User: The sulfurtransferase TusA presents a mostly helical surface where aromatic and greasy side chains lie among charged and polar ones. How can a nanobody cover the former while satisfying the latter?

Target: MKKIFEKKRNILDLRGLYCPDVVSSLRKTMRNIKNGDIILVISDDISIKQDIQYFCNFMGHNILDYHDKYIPFRYLLKRGSSTIT

Starting nanobody: QVQLVETGGGSVQAGDSLTLSCAASERIENLPYIGWYRQVPGKEREPVAALFIRSGGTNYADSVEGRFTISRDNAKNTMYLRMSSLKPEDTAVYYCAAVVPLRGGRLKQYWGQGTQVTVSS

Predicted starting complex, target first:
């Protein structure tokens, strides 16, 4: 059912925060979910897309999808293993 | 085109401190991120700590949080990993790693040669 994603089991809402360390928030959230789990990140700040990309590259997570044309910006991430090839 | 050279590895006792250094051929301030991975023989490399340059954020593996600190010195163009309260499980080859953006938004990963850290009980 398409609404499984909309039920939003794991959400990190960064809207309205002055967040000096988006990476720290991502790290804490990813620690609390299992490999393969999906999380929705929500933001009003377009600049966090690069932070998400770099964090996911370092940790081995996947960016499944994103919507960054209008506020709120949304990023769908999948927790991955820490495997580096 | 990024050359990374690790130094500072060695053999220490459990509870000791050790600081690793990583000298880079590119200006660290121009990299997306720079950090440390480690590898135990027979296992895959795992992330240890990273410094995300644009945001100024840091990230640490759960097993080292509170014990390891990543930092940099822009004047020396060097990244550091200060490791305290070392445990035998921290024994590994430690690699400095950085990425460079490529065309199309892809990232190319660069690695140093690795430096051995051995922690005896």
């Amino acid at each position: 059912m398409k609404k499984i994603f909309e039920k939003k089991r794991n959400i990190l809402d960064l809207r309205g925060l002055y967040c000096p360390d988006v990476v720290s928030s991502l790290r804490k959230t990813m620690r609390n979910i299992k490999n393969g789990d999906i999380i929705l990140v929500i933001s009003d700040d377009i600049s966090i897309k690069q932070d998400i990309q770099y964090f996911c590259n370092f940790m081995g997570h996947n960016i499944l999808d994103y919507h960054d044309k209008y506020i709120p910006f949304r990023y769908l991430l999948k927790r991955g293993s820490s495997t580096i090839t | 085109q990024v050359q990374l050279v690790e130094t500072g590895g060695g053999s220490v006792q459990a509870g000791d401190s050790l600081t690793l250094s990583c000298a880079a051929s590119e200006r660290i301030e121009n990299l997306p991120y720079i950090g440390w991975y480690r590898q135990v023989p027979g296992k895959e490399r795992e992330p240890v700590a990273a410094l995300f340059i644009r945001s100024g954020g840091t990230n640490y593996a759960d097993s080292v949080e509170g014990r390891f600190t990543i930092s940099r010195d822009n004047a020396k163009n060097t990244m550091y990993l200060r490791m305290s309260s070392l445990k035998p499980e921290d024994t590994a080859v430690y690699y400095c790693a950085a990425v460079v953006p490529l065309r199309g938004g892809r990232l190319k990963q660069y690695w140093g040669q690795g430096t051995q850290v051995t922690v005896s009980s």

Advisor: Initially, the nanobody gathers side chains around the target's Y54 and F58, and forms salt bridges with the target's R27, R31 and D51. Every structure and outcome here is computed, with no binding measurements behind it. Numbering runs sequentially along each chain, without antibody conventions.

User: The binder's S55, in CDR2, grazes the target's P20, V23 and D51, while G105, in CDR3, has no steady contact. Does S55A/G105M make the association less stable?

Advisor: No, predicted association becomes more stable, and both swaps carry forward. A55 remains peripheral. M105 lies against the target's K49, Q53 and Y66, and its backbone hydrogen-bonds to Q53. That bond may help, but neither swap can be credited separately.

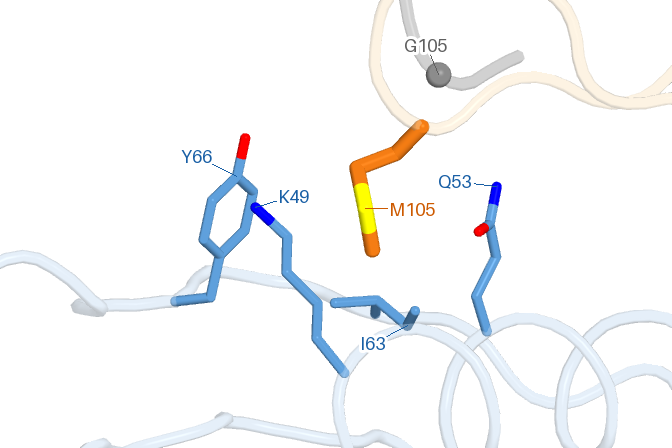
G105M by the target's K49, Q53, I63 and Y66, old binder overlaid on the new pose, with old side chains gray, new ones orange and target residues blue. Here and below, any dashes link polar atoms that lie close in one sampled model; the discussion ignores those that don't recur across predictions.

User: The binder's P32, in CDR1, rests on the target's Y54, and F52, in CDR2, on V23, Y54, F55 and F58. Does P32L/F52W gain or lose affinity against the best design so far?

Advisor: It loses a great deal of predicted affinity, and no reliable binding arrangement emerges. Two larger side chains may crowd the target's Y54, though their effects cannot be separated.

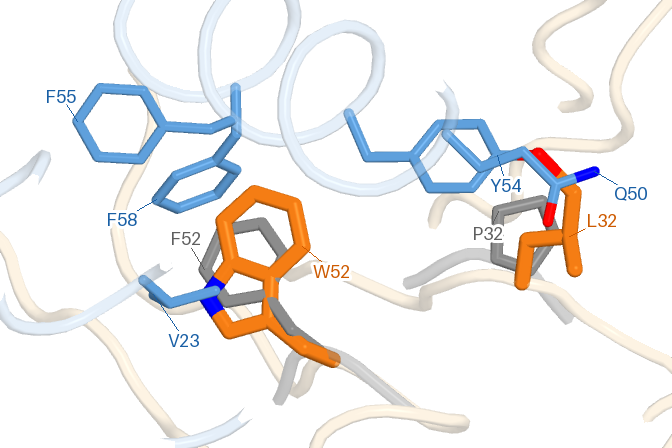
P32L/F52W with the target's V23, Q50, Y54, F55 and F58.

User: Besides P32 on the target's Y54, the binder has A50, in CDR2, against the target's F58. Could P32R/A50R boost binding?

Advisor: No, predicted binding falls sharply, with no trustworthy model of the complex. Long, charged side chains probably fit poorly in snug spaces beside aromatic rings, but either swap could be responsible.

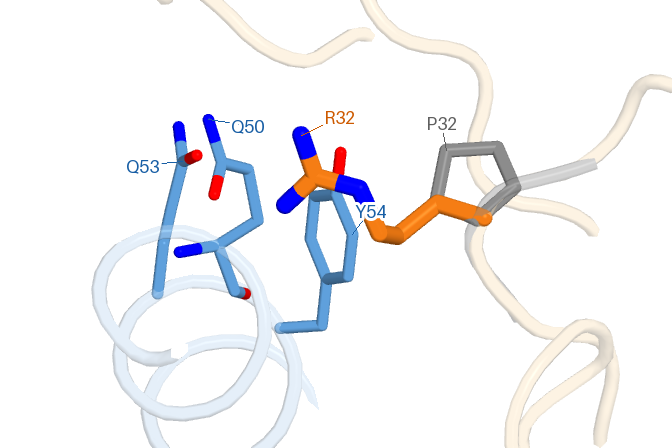
P32R near the target's Q50, Q53 and Y54, overlaid on the earlier pose.

User: Does A50I alone, at that contact with the target's F58, improve recognition?

Advisor: No, predicted recognition worsens, and the binder's placement is uncertain. Isoleucine keeps the position nonpolar, so its branched bulk is the likelier problem.

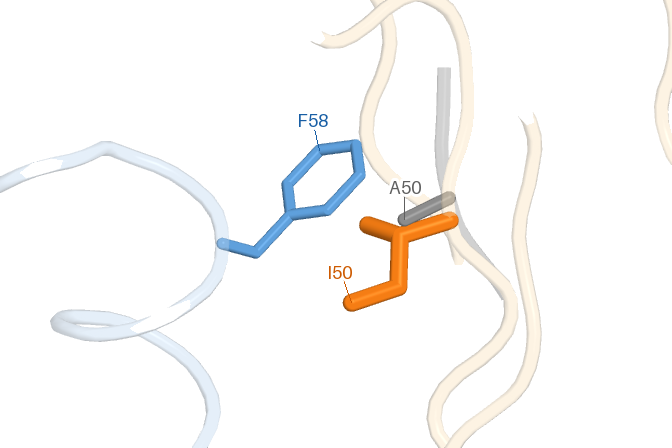
A50I beside the target's F58.

User: The binder's R54, in CDR2, touches and hydrogen-bonds to the target's S47 and forms a salt bridge with D51. How does R54L stack up against the best design so far?

Advisor: Far behind it in the predictions, without a dependable pose. Leucine offers neither charge nor side-chain hydrogen bonds, which probably leaves this polar patch unsatisfied.

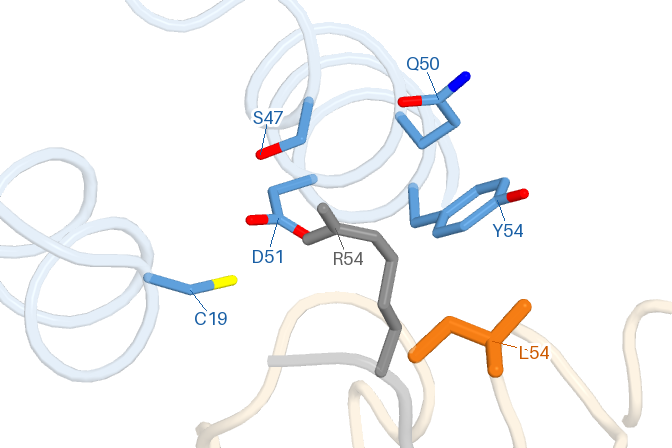
R54L near the target's C19, S47, Q50, D51 and Y54, overlaid on the earlier pose.

User: The binder's F52 nestles among the target's V23, Y54, F55 and F58. Does F52Y make the association less stable?

Advisor: Yes, predicted association becomes less stable. Tyrosine keeps the first three contacts but loses F58, and the binder's Y37 loses its hydrogen bond to the F58 backbone. The pocket may lack room for the added hydroxyl.

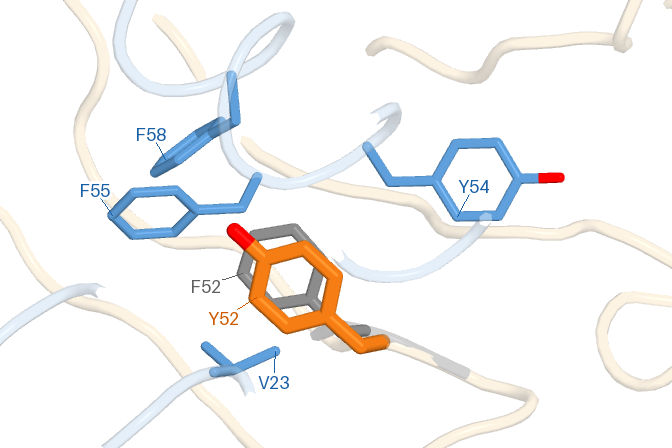
F52Y among the target's V23, Y54, F55 and F58.

User: Does P32G, replacing the proline that rests on the target's Y54, gain or lose affinity?

Advisor: It gains predicted affinity and joins the best design so far. G32 only brushes Y54, while the binder's V99 now meets that ring. Removing the proline may free space or let the loop relax.

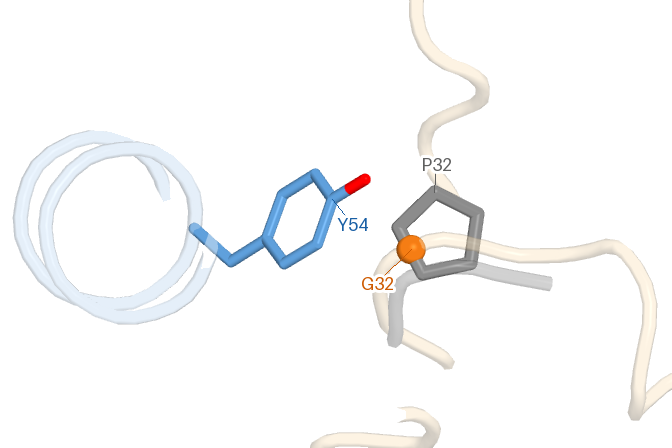
P32G beside the target's Y54.

User: The binder's Y33, in CDR1, contacts the target's Y54, N57 and F58 and hydrogen-bonds to N57. Could Y33H boost binding?

Advisor: No, it is expected to reduce binding. Histidine retains the hydrogen bond and both aromatic contacts but no longer packs against N57. Its smaller, more polar ring probably covers this surface less well.

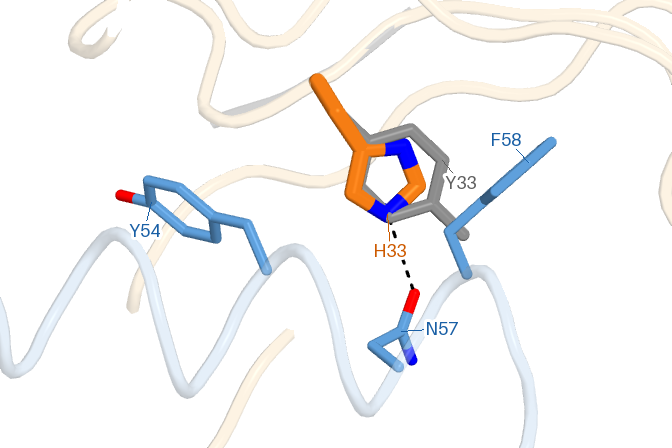
Y33H with the target's Y54, N57 and F58.

User: The binder's G32 just skims the target's Y54. Does G32A improve recognition?

Advisor: No, predicted recognition worsens. Alanine does press against Y54, but the binder's R54 loses contacts with the target's S47 and its salt bridge to D51. Even a methyl group may shift the fit at a cost elsewhere.

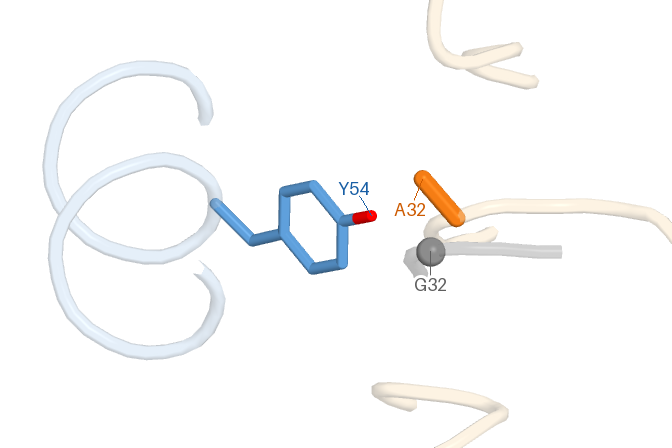
G32A beside the target's Y54.

User: The binder's N59, in CDR2, touches and hydrogen-bonds to the target's R27. How does N59I compare with the best design so far?

Advisor: It comes out ahead in the predictions and is kept. Isoleucine gives up the hydrogen bond but contacts the target's V23, R27, F55, F58 and M59. Filling this largely greasy hollow probably outweighs an exposed polar bond. The binder's D62 also gains a hydrogen bond to the target's T85.

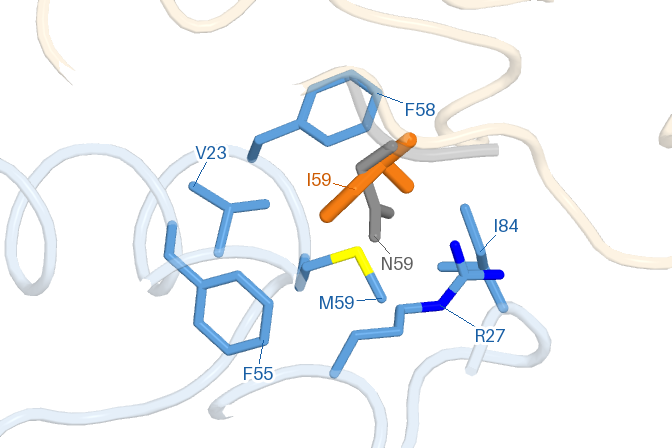
N59I among the target's V23, R27, F55, F58, M59 and I84.

User: The binder's M105 now lies against the target's K49, Q53, I63 and Y66, with a backbone hydrogen bond to Q53. Does M105Q make the association less stable?

Advisor: No, predicted stability is about the same, so methionine stays. Glutamine keeps only the K49 contact and the backbone bond, suggesting that the other packing contributes little.

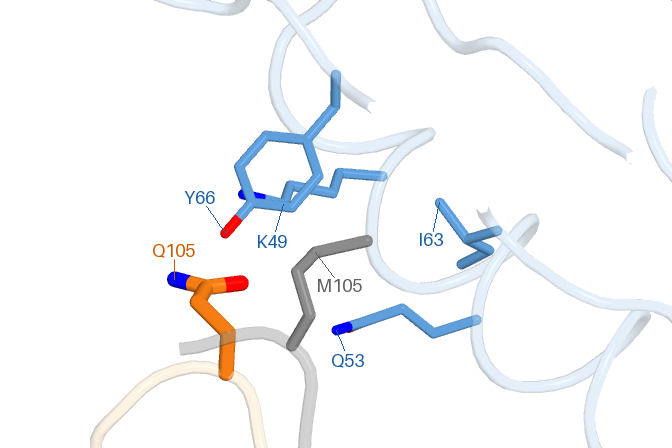
M105Q with the target's K49, Q53, I63 and Y66.

User: The binder's R54 engages the target's S47 and D51, while G104, in CDR3, grazes Q53. Does R54F/G104Y gain or lose affinity?

Advisor: It loses predicted affinity. F54 merely brushes the target's Q50, D51 and Y54, and Y104 finds no lasting partner. Losing arginine's polar bonds is a plausible cause, consistent with R54L, although G104Y may contribute.

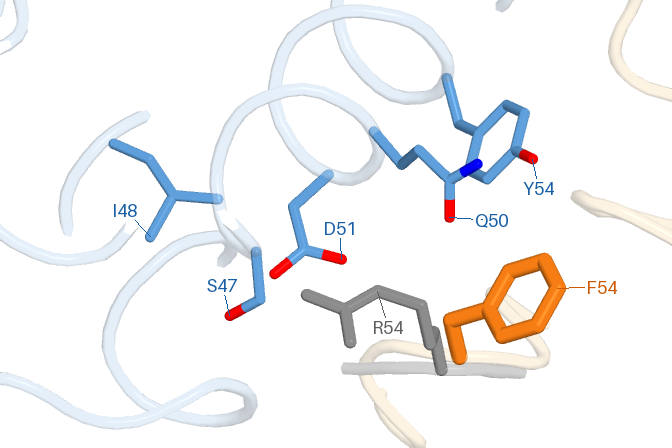
R54F near the target's S47, I48, Q50, D51 and Y54.

User: The binder's I59 contacts the target's V23, R27, F55, F58 and M59, while R106, in CDR3, skims Q53. Could I59T/R106Y boost binding?

Advisor: No, modelled binding weakens. Threonine hydrogen-bonds to R27 but packs only against F58, and Y106 makes no consistent contact. A less well filled hollow would explain this, though the two swaps are not separated.

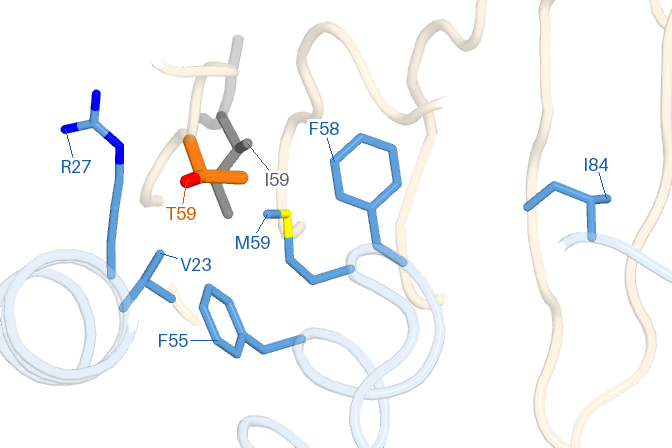
I59T among the target's V23, R27, F55, F58, M59 and I84.

User: Does G32F, where the binder's glycine scarcely reaches the target's Y54, improve recognition?

Advisor: No, predicted recognition worsens greatly. The ring hardly touches Y54, and the binder's E65 loses its salt bridge to the target's R31. These contacts do not explain so large a drop; the loop may need glycine's compactness or flexibility.

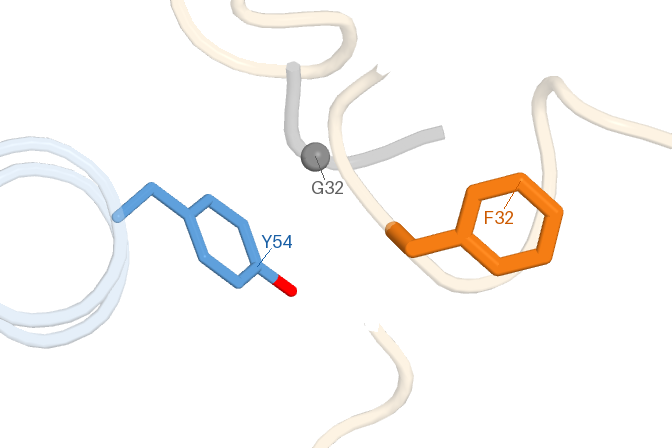
G32F beside the target's Y54.

User: In CDR3, M105 contacts the target's K49, Q53, I63 and Y66, and L107 contacts Q53, Y54 and N57. How does M105A/L107I stack up against the best design so far?

Advisor: It is predicted to be roughly level and is not adopted. I107 keeps leucine's partners, while A105 retains only the backbone hydrogen bond to Q53. As with M105Q, the methionine side chain appears dispensable.

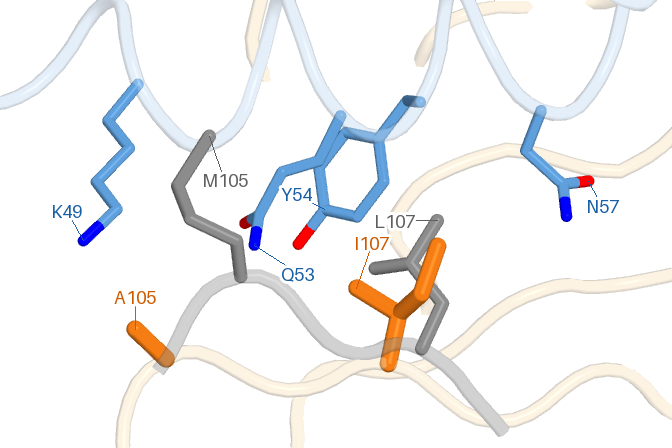
M105A/L107I with the target's K49, Q53, Y54 and N57, old binder overlaid on the new pose.

User: With I59 now in the binder, G32 still only grazes the target's Y54. Does G32A make this association less stable?

Advisor: Yes, predicted association becomes much less stable. Alanine again meets Y54, but the binder's F52 loses the target's F55 and F58, and the binder's R54 loses its hydrogen bond to S47. The methyl group seems to unsettle more valuable CDR2 contacts.

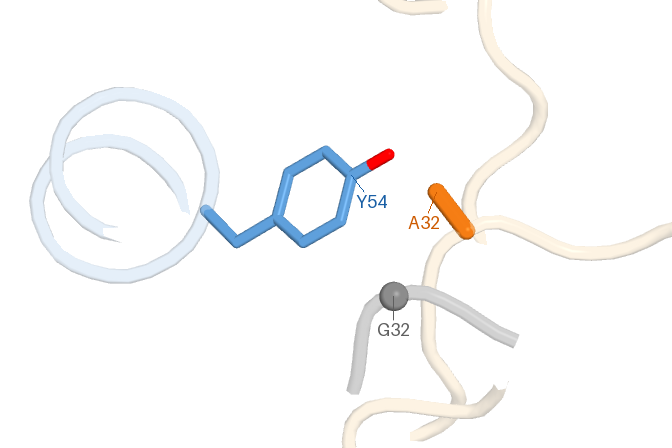
G32A beside the target's Y54.

User: The binder's F52 touches the target's V23, Y54, F55 and F58. Does F52W on its own gain or lose affinity?

Advisor: It loses predicted affinity. Tryptophan reaches the target's D51 but gives up F58, and the binder's R54 loses contacts with S47. Like tyrosine, it probably outgrows a pocket suited to phenylalanine.

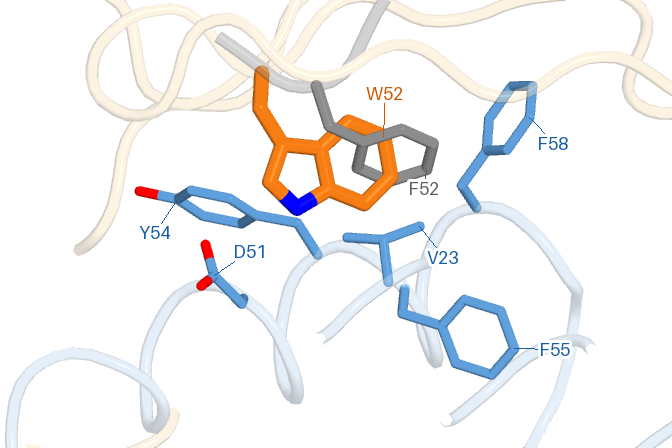
F52W among the target's V23, D51, Y54, F55 and F58.

User: The binder's V99, in CDR3, rests against the target's Y54. Could V99I boost binding?

Advisor: No, predicted binding stays level, so valine remains. Isoleucine keeps that contact, and the binder's P101 also reaches Y54. The extra carbon seems to be accommodated without adding useful packing.

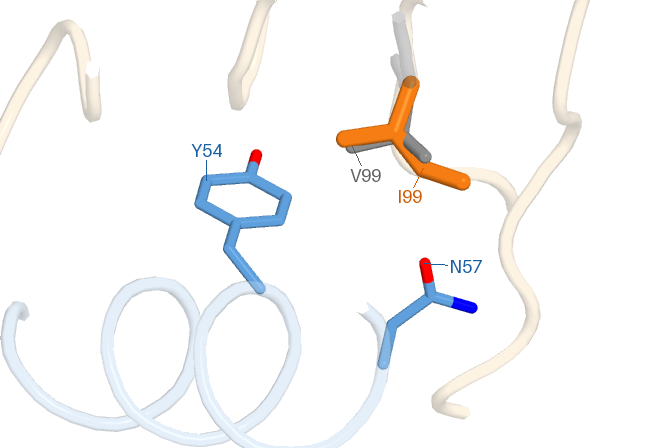
V99I near the target's Y54 and N57.

User: Which design is best overall?

Advisor: The one carrying P32G/S55A/N59I/G105M. It has a confidently modelled interface and is predicted to bind far better than the starting nanobody.

Final sequence: QVQLVETGGGSVQAGDSLTLSCAASERIENLGYIGWYRQVPGKEREPVAALFIRAGGTIYADSVEGRFTISRDNAKNTMYLRMSSLKPEDTAVYYCAAVVPLRGMRLKQYWGQGTQVTVSS

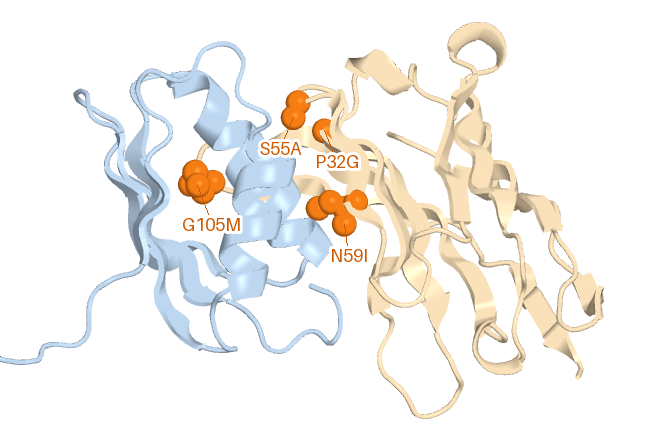
The whole final complex, with the target pale blue, the binder pale orange and side chains changed from the start as orange spheres.

User: What does this target want from a binder?

Advisor: The predictions favor closely fitted cover for the target's V23, Y54, F55, F58 and M59. On the binder, that means tyrosine at 33, a small alanine at 50, phenylalanine at 52 and a hydrophobic isoleucine at 59. Glycine is favored at 32, despite contributing almost no contact itself.

Around this core, they favor arginine at binder position 54 to pair with the target's S47 and D51. The binder's D62 and E65 complement the target's basic R27 and R31, and Y37 hydrogen-bonds to the F58 backbone, though none of these three is varied. CDR3 appears more forgiving at 99, 105 and 107, with the backbone bond from 105 to the target's Q53 surviving each replacement of methionine.

The predictions argue against any side chain at binder position 32, extra bulk at 50 or 52, histidine at 33, nonpolar replacements at 54 and small polar residues at 59. A new contact is worth little if it displaces the packing and polar bonds nearby.